# Designing a minibinder for a SAM-dependent methyltransferase

The target is a SAM-dependent methyltransferase from Geodermatophilaceae.

Target sequence: MEDWEQRRTSFGGVAADYALLRPGYPADAVAFLLGSRPLRVLDLGAGTGLLTDVLLAAGHEVVAVDLSAPMLDQLRARLPQVSAATGGAEAIPLPDADVDAVVAGQAAHWFDPAPAAAELRRVLRPGGVVGLVWNTRDERVPWVRALGELLAAEARDHEADQGVVDRFAVELPAAVQVHDSGTVQHVTPEQVVRGIGTRSYVATMDDAGRDRFLGSVRALLATHPDTRGRDVLELPYTTRAYRLALR

Starting binder sequence: MVTLTKDELIELYERNAPEELKAIGPKAFLDDLSEEFPHLISDGTITVEPDSPAYDYLKEFGLD

All structures and binding effects described here are computed predictions, not laboratory measurements.

## Helices 2 and 3 and the adjoining loop

If you try K27R in the binder's third helix, what outcome would you anticipate? Predicted binding improves. Binder Lys27 only rests against target Gly45 and Gly47. Arginine hydrogen-bonds to the target backbone at Gly45 and Gly105, touches Met71 and forms a salt bridge with Asp66. The charge is unchanged, so the gain probably comes from arginine's reach and its several hydrogen-bond donors. This design becomes the reference, on which substitutions are made and judged.

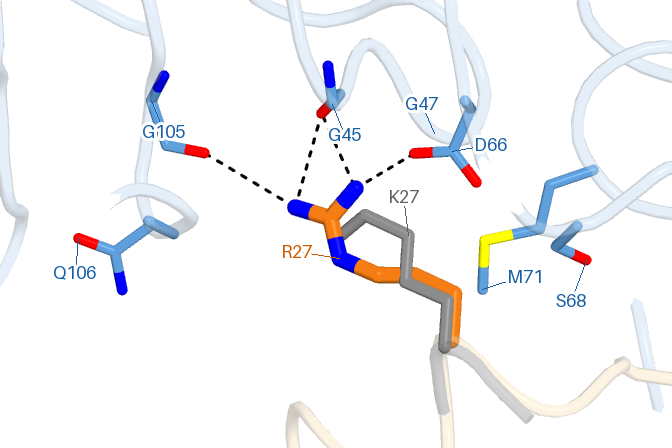
K27R, with the old side chain gray, the new one orange, and target residues including Gly45, Asp66 and Gly105 blue. Each close-up shows one of several predicted models, with close polar atoms joined by dashes; only those that persist from model to model count as bonds in the text.

Does E20Y/L21V, in helix 2, improve complementarity with the target? No, modelled binding worsens. Binder Glu20 only grazes target Val14 and Ala203, while tyrosine lies against both and against Trp4. However, shortening binder Leu21 to valine gives up its contact with target Ser200. That loss may outweigh the new packing, though neither substitution is tested alone.

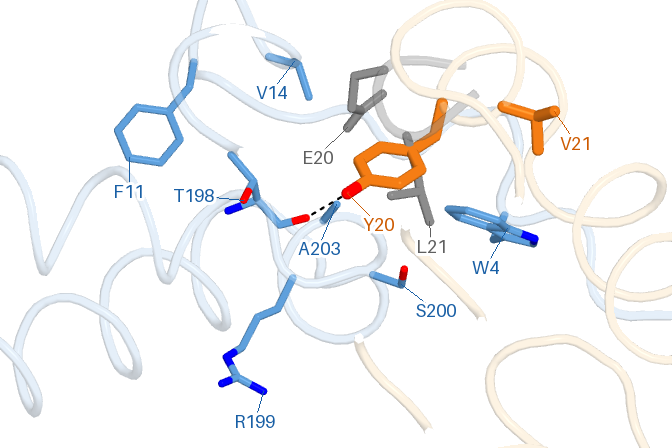
E20Y/L21V near target Trp4, Val14, Ser200 and Ala203.

Does the R27H/E36N/H39E variant hold the target more tightly? Seemingly not; its predicted grip loosens greatly. Binder His27 keeps only the contact with target Met71. Binder Asn36 offers target Arg199 a hydrogen bond in place of a salt bridge, and loop position 39 lets go of target Asp157. Dismantling the arginine's polar network is a likely cause, but the other substitutions may contribute.

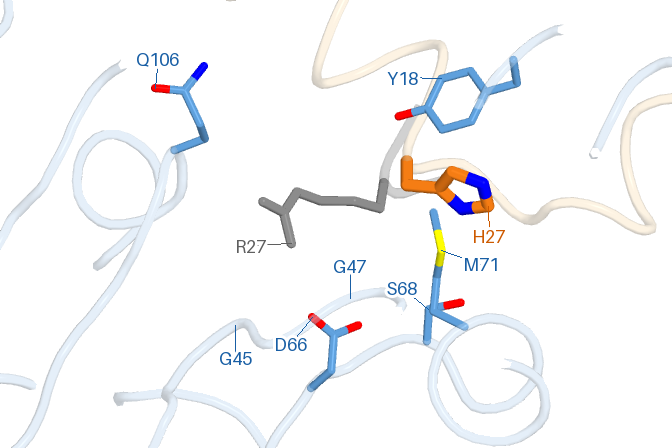
R27H among target Gly45, Asp66 and Met71.

What would you expect from S34Y, in helix 3? Essentially no change in computed binding. Binder Ser34 hydrogen-bonds to target His109 and Trp110. Tyrosine gives up those bonds, but stretches to target Arg156 and Ala160 and hydrogen-bonds to Asp161. The exchange appears to be even, and the reference keeps serine.

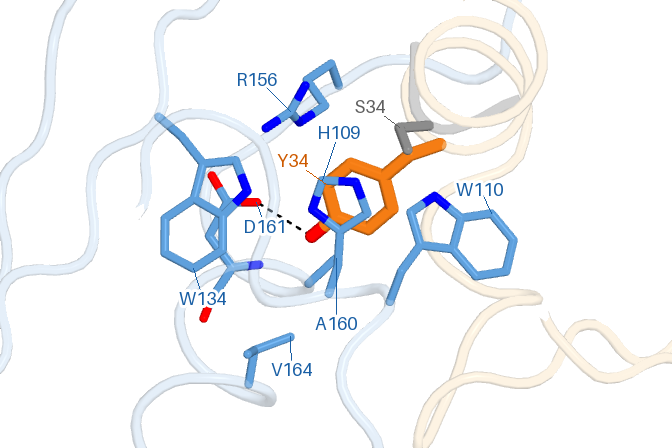
S34Y with target His109, Trp110, Arg156 and Asp161.

Does E36L/D43V make a better fit at the interface? No, predicted binding is about the same. Binder Glu36, in helix 3, and Asp43, in the following loop, lose their salt bridges to target Arg199 and Arg167, respectively. Both replacements keep the existing packing, and binder Val43 adds a backbone hydrogen bond with target His109. These salt bridges seem replaceable, but the reference stands.

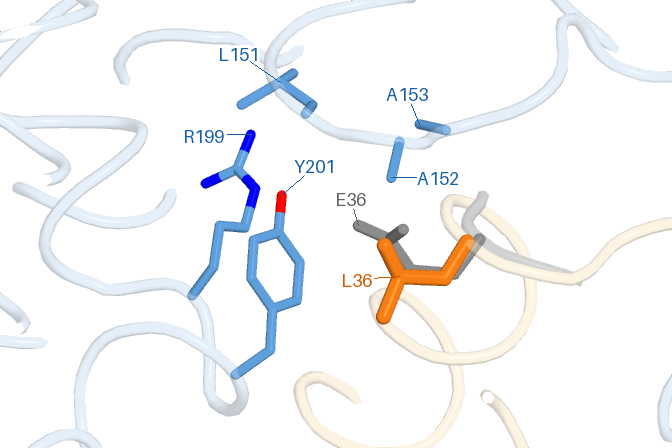
E36L beside target Ala153, Arg199 and Tyr201.

Does the I24L/D43L variant hold on more firmly? Seemingly yes; modelled binding improves. In helix 2, binder Leu24 still sits against target Val14 and Tyr18, and its backbone now bonds to Ser68. Binder Leu43, like valine before it, trades the salt bridge for a backbone bond with target His109, but it also reaches target Val164. Fuller nonpolar packing may help, although the two effects cannot be separated. Both substitutions enter the reference.

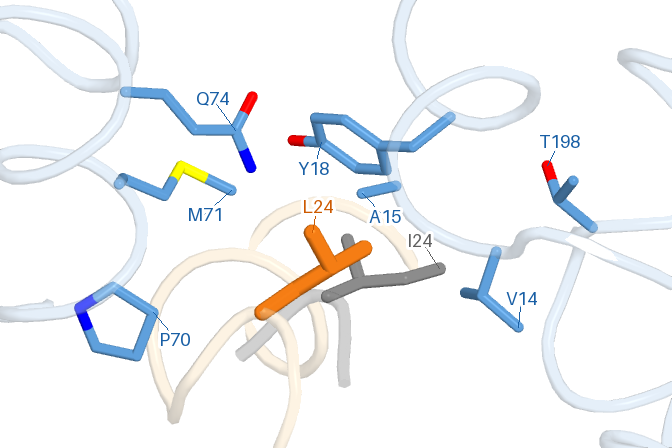
I24L next to target Val14, Ala15 and Tyr18.

Suppose you try S34W: what happens to binding? The prediction hardly moves. Tryptophan exchanges the hydrogen bonds of binder Ser34 for packing against target Trp134 and Ala160, while still touching His109. As with tyrosine, there seems to be room for a ring here but no net reward, so serine stays.

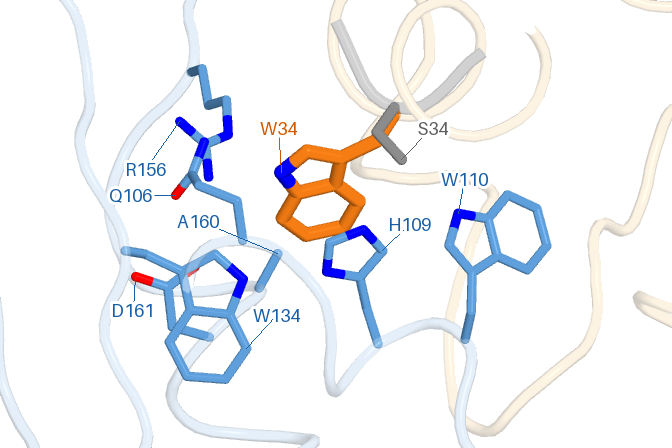
S34W amid target His109, Trp134 and Ala160.

## Around target Trp110 and Arg22

Does G44Y/I46V, in the binder's loop and second strand, improve complementarity? No, computed binding worsens. Binder Tyr44 lies along the target from Trp110 to Pro113, and binder Val46 meets Trp110 more fully than isoleucine does. Yet backbone hydrogen bonds disappear between binder position 44 and target Phe111, and between binder Leu43 and target His109. Glycine may permit a loop shape that matters more than the added surface.

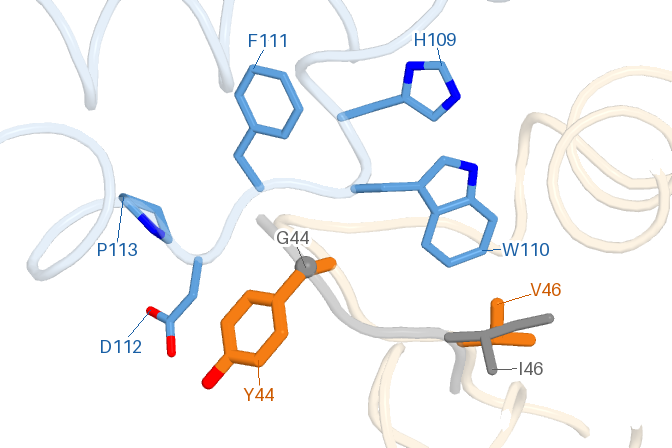
G44Y/I46V along the target stretch from His109 to Pro113.

Does K6Y, in helix 1, tighten the binder's hold? Seemingly not; the predicted hold is far weaker. Binder Lys6 forms a salt bridge with target Glu90 and a hydrogen bond to the backbone of Trp110. Tyrosine loses both, although it hydrogen-bonds to Glu90 and touches target Leu67 and Trp110. Lost charge or an awkwardly bulky ring could be responsible; the contacts do not settle which.

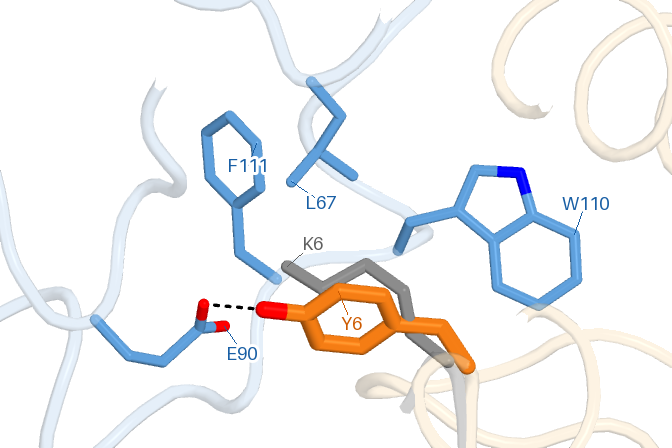
K6Y near target Leu67, Glu90 and Trp110.

What outcome would you anticipate for E35F/I46G? A steep decline in modelled binding. Binder Glu35, in helix 3, pairs with target Arg22, whereas phenylalanine leans on target Arg137 and Tyr237. Glycine removes binder Ile46's faint contact with target Trp110, and the backbone-mediated hydrogen bonds of binder Lys6 and Leu24 also go. The missing salt bridge and a floppier strand are both plausible causes.

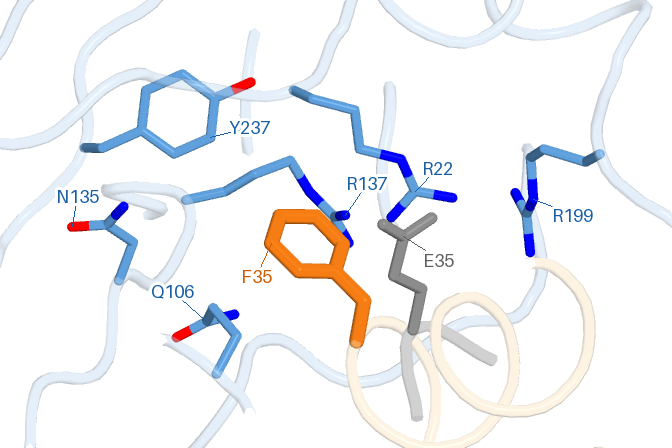
E35F with target Arg22, Arg137 and Tyr237.

Does L9Y/S34D match the target's surface better? No, predicted binding is essentially unchanged. In helix 1, binder Leu9 touches target Trp110, while tyrosine finds no lasting partner. Binder Asp34 preserves serine's hydrogen bonds and adds packing against that same tryptophan, perhaps compensating. Neither substitution is kept.

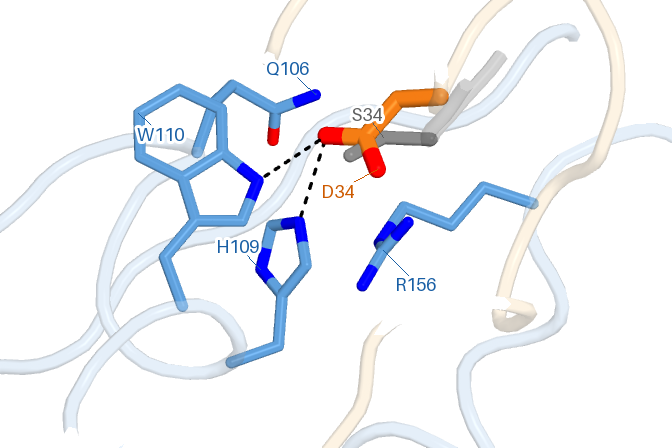
S34D beside target His109 and Trp110.

Does the K6V/L21M/E36G variant grip more tightly? Seemingly yes; computed binding improves. Binder Val6 stays against target Trp110 without lysine's polar bonds, Met21 only brushes target Arg8, as leucine does, and Gly36 surrenders the salt bridge to target Arg199. The gains appear elsewhere: binder Phe37 meets target Ser200, binder Ile46 settles against target Trp110, and the backbone of binder Arg27 bonds to target Ser68.

Other contacts are lost, so a better overall seating is only a tentative explanation, and no single substitution earns the credit. Since binder Lys6 is dispensable here, bulk becomes the likelier trouble with K6Y. All three substitutions join the reference.

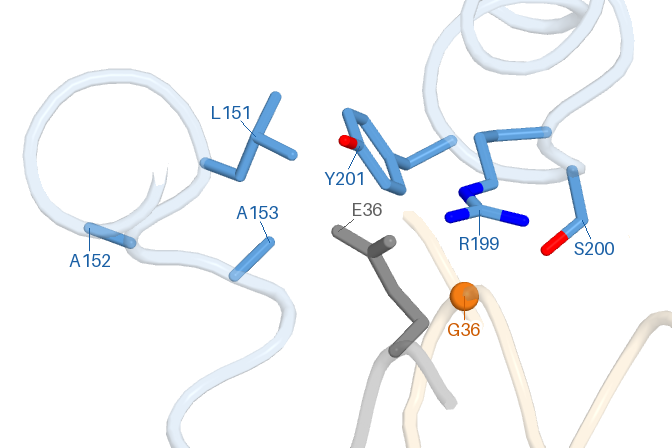
E36G near target Ala153, Arg199, Ser200 and Tyr201.

## The far end of helix 3 and its exit loop

If you make L33S, what should follow? A large drop in predicted binding. Binder Leu33 presses against target Trp110, which serine scarcely reaches, and binder Ile46 loses its contact with that ring too. The leucine probably supports a nonpolar cradle that a small polar side chain cannot maintain.

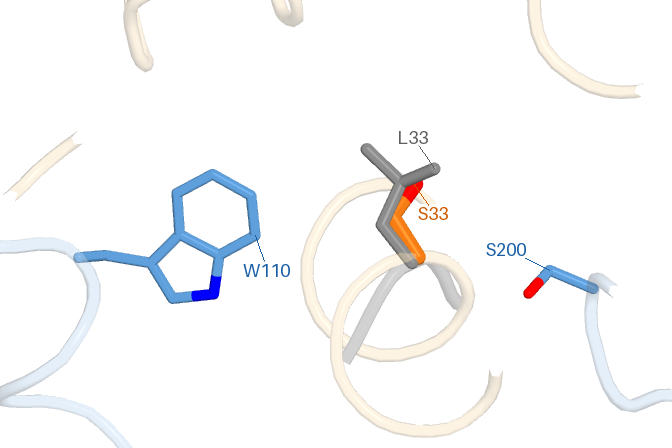
L33S with target Trp110 and Ser200.

Does G36L/P38H improve the fit where helix 3 ends? No, modelled binding is far worse. In the reference, binder Gly36 hardly meets the target and binder Pro38 rests on target Glu154. The variant cannot be placed reliably, so its contacts are unknown. Leucine at position 36 is tolerated in the earlier E36L/D43V design, which casts suspicion on the loss of proline.

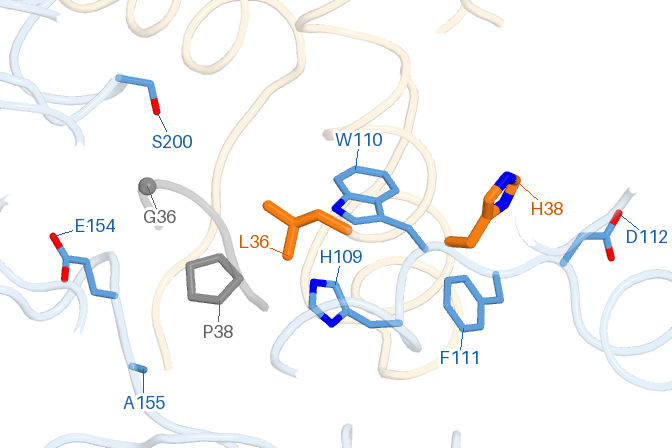
G36L/P38H laid onto the reference's pose, near target Glu154, Ala155 and Ser200.

Does P38L alone give a tighter hold? Seemingly not; the predicted grip loosens sharply. Again no dependable arrangement emerges to show what replaces the contact with target Glu154. Replacing binder Pro38 is therefore enough to do the damage, perhaps because its rigid ring sets the course of the loop leaving helix 3.

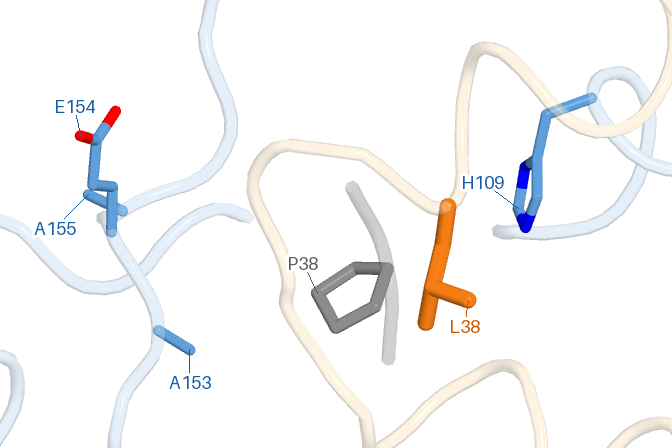
P38L beside target Ala153, Glu154 and Ala155.

## The whole interface

The best design carries K6V/L21M/I24L/K27R/E36G/D43L. It is predicted to bind far better than the starting binder, with a confidently modelled interface.

Final binder sequence: MVTLTVDELIELYERNAPEEMKALGPRAFLDDLSEGFPHLISLGTITVEPDSPAYDYLKEFGLD

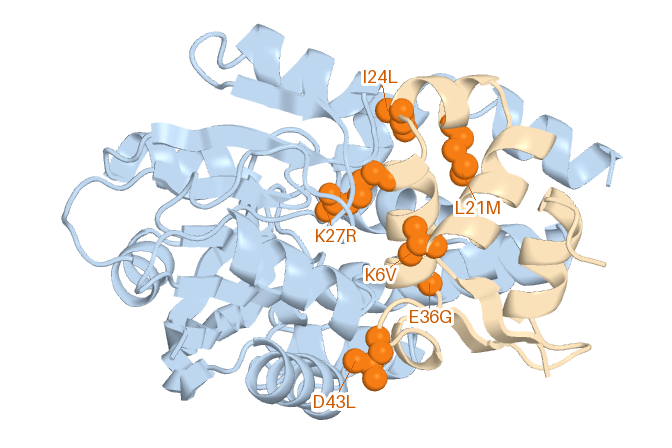
The final complex, with the target pale blue, the binder pale orange and the substituted side chains as orange spheres.

So what does this target want? The predictions favor aliphatic side chains around target Trp110, supplied by binder Val6, Leu9, Leu30, Leu33, Ile41 and Ile46. They favor arginine at binder position 27, reaching target Asp66 and the nearby backbone. The best design also keeps acids at binder positions 31, 32 and 35, facing target Arg8, Arg22 and Arg199, and places leucines at binder positions 24 and 43, against target Tyr18 and Val164, respectively.

In the binder's loop, the predictions favor Pro38 and probably Gly44, whose backbone pairs with the target's. Binder position 34 accepts varied side chains without clear gain, and position 36 needs no charge. The predictions argue against tyrosine at binder position 6, serine at 33 and replacing Pro38, and, less certainly, against trading the polar bonds at 35 or 44 for aromatic bulk.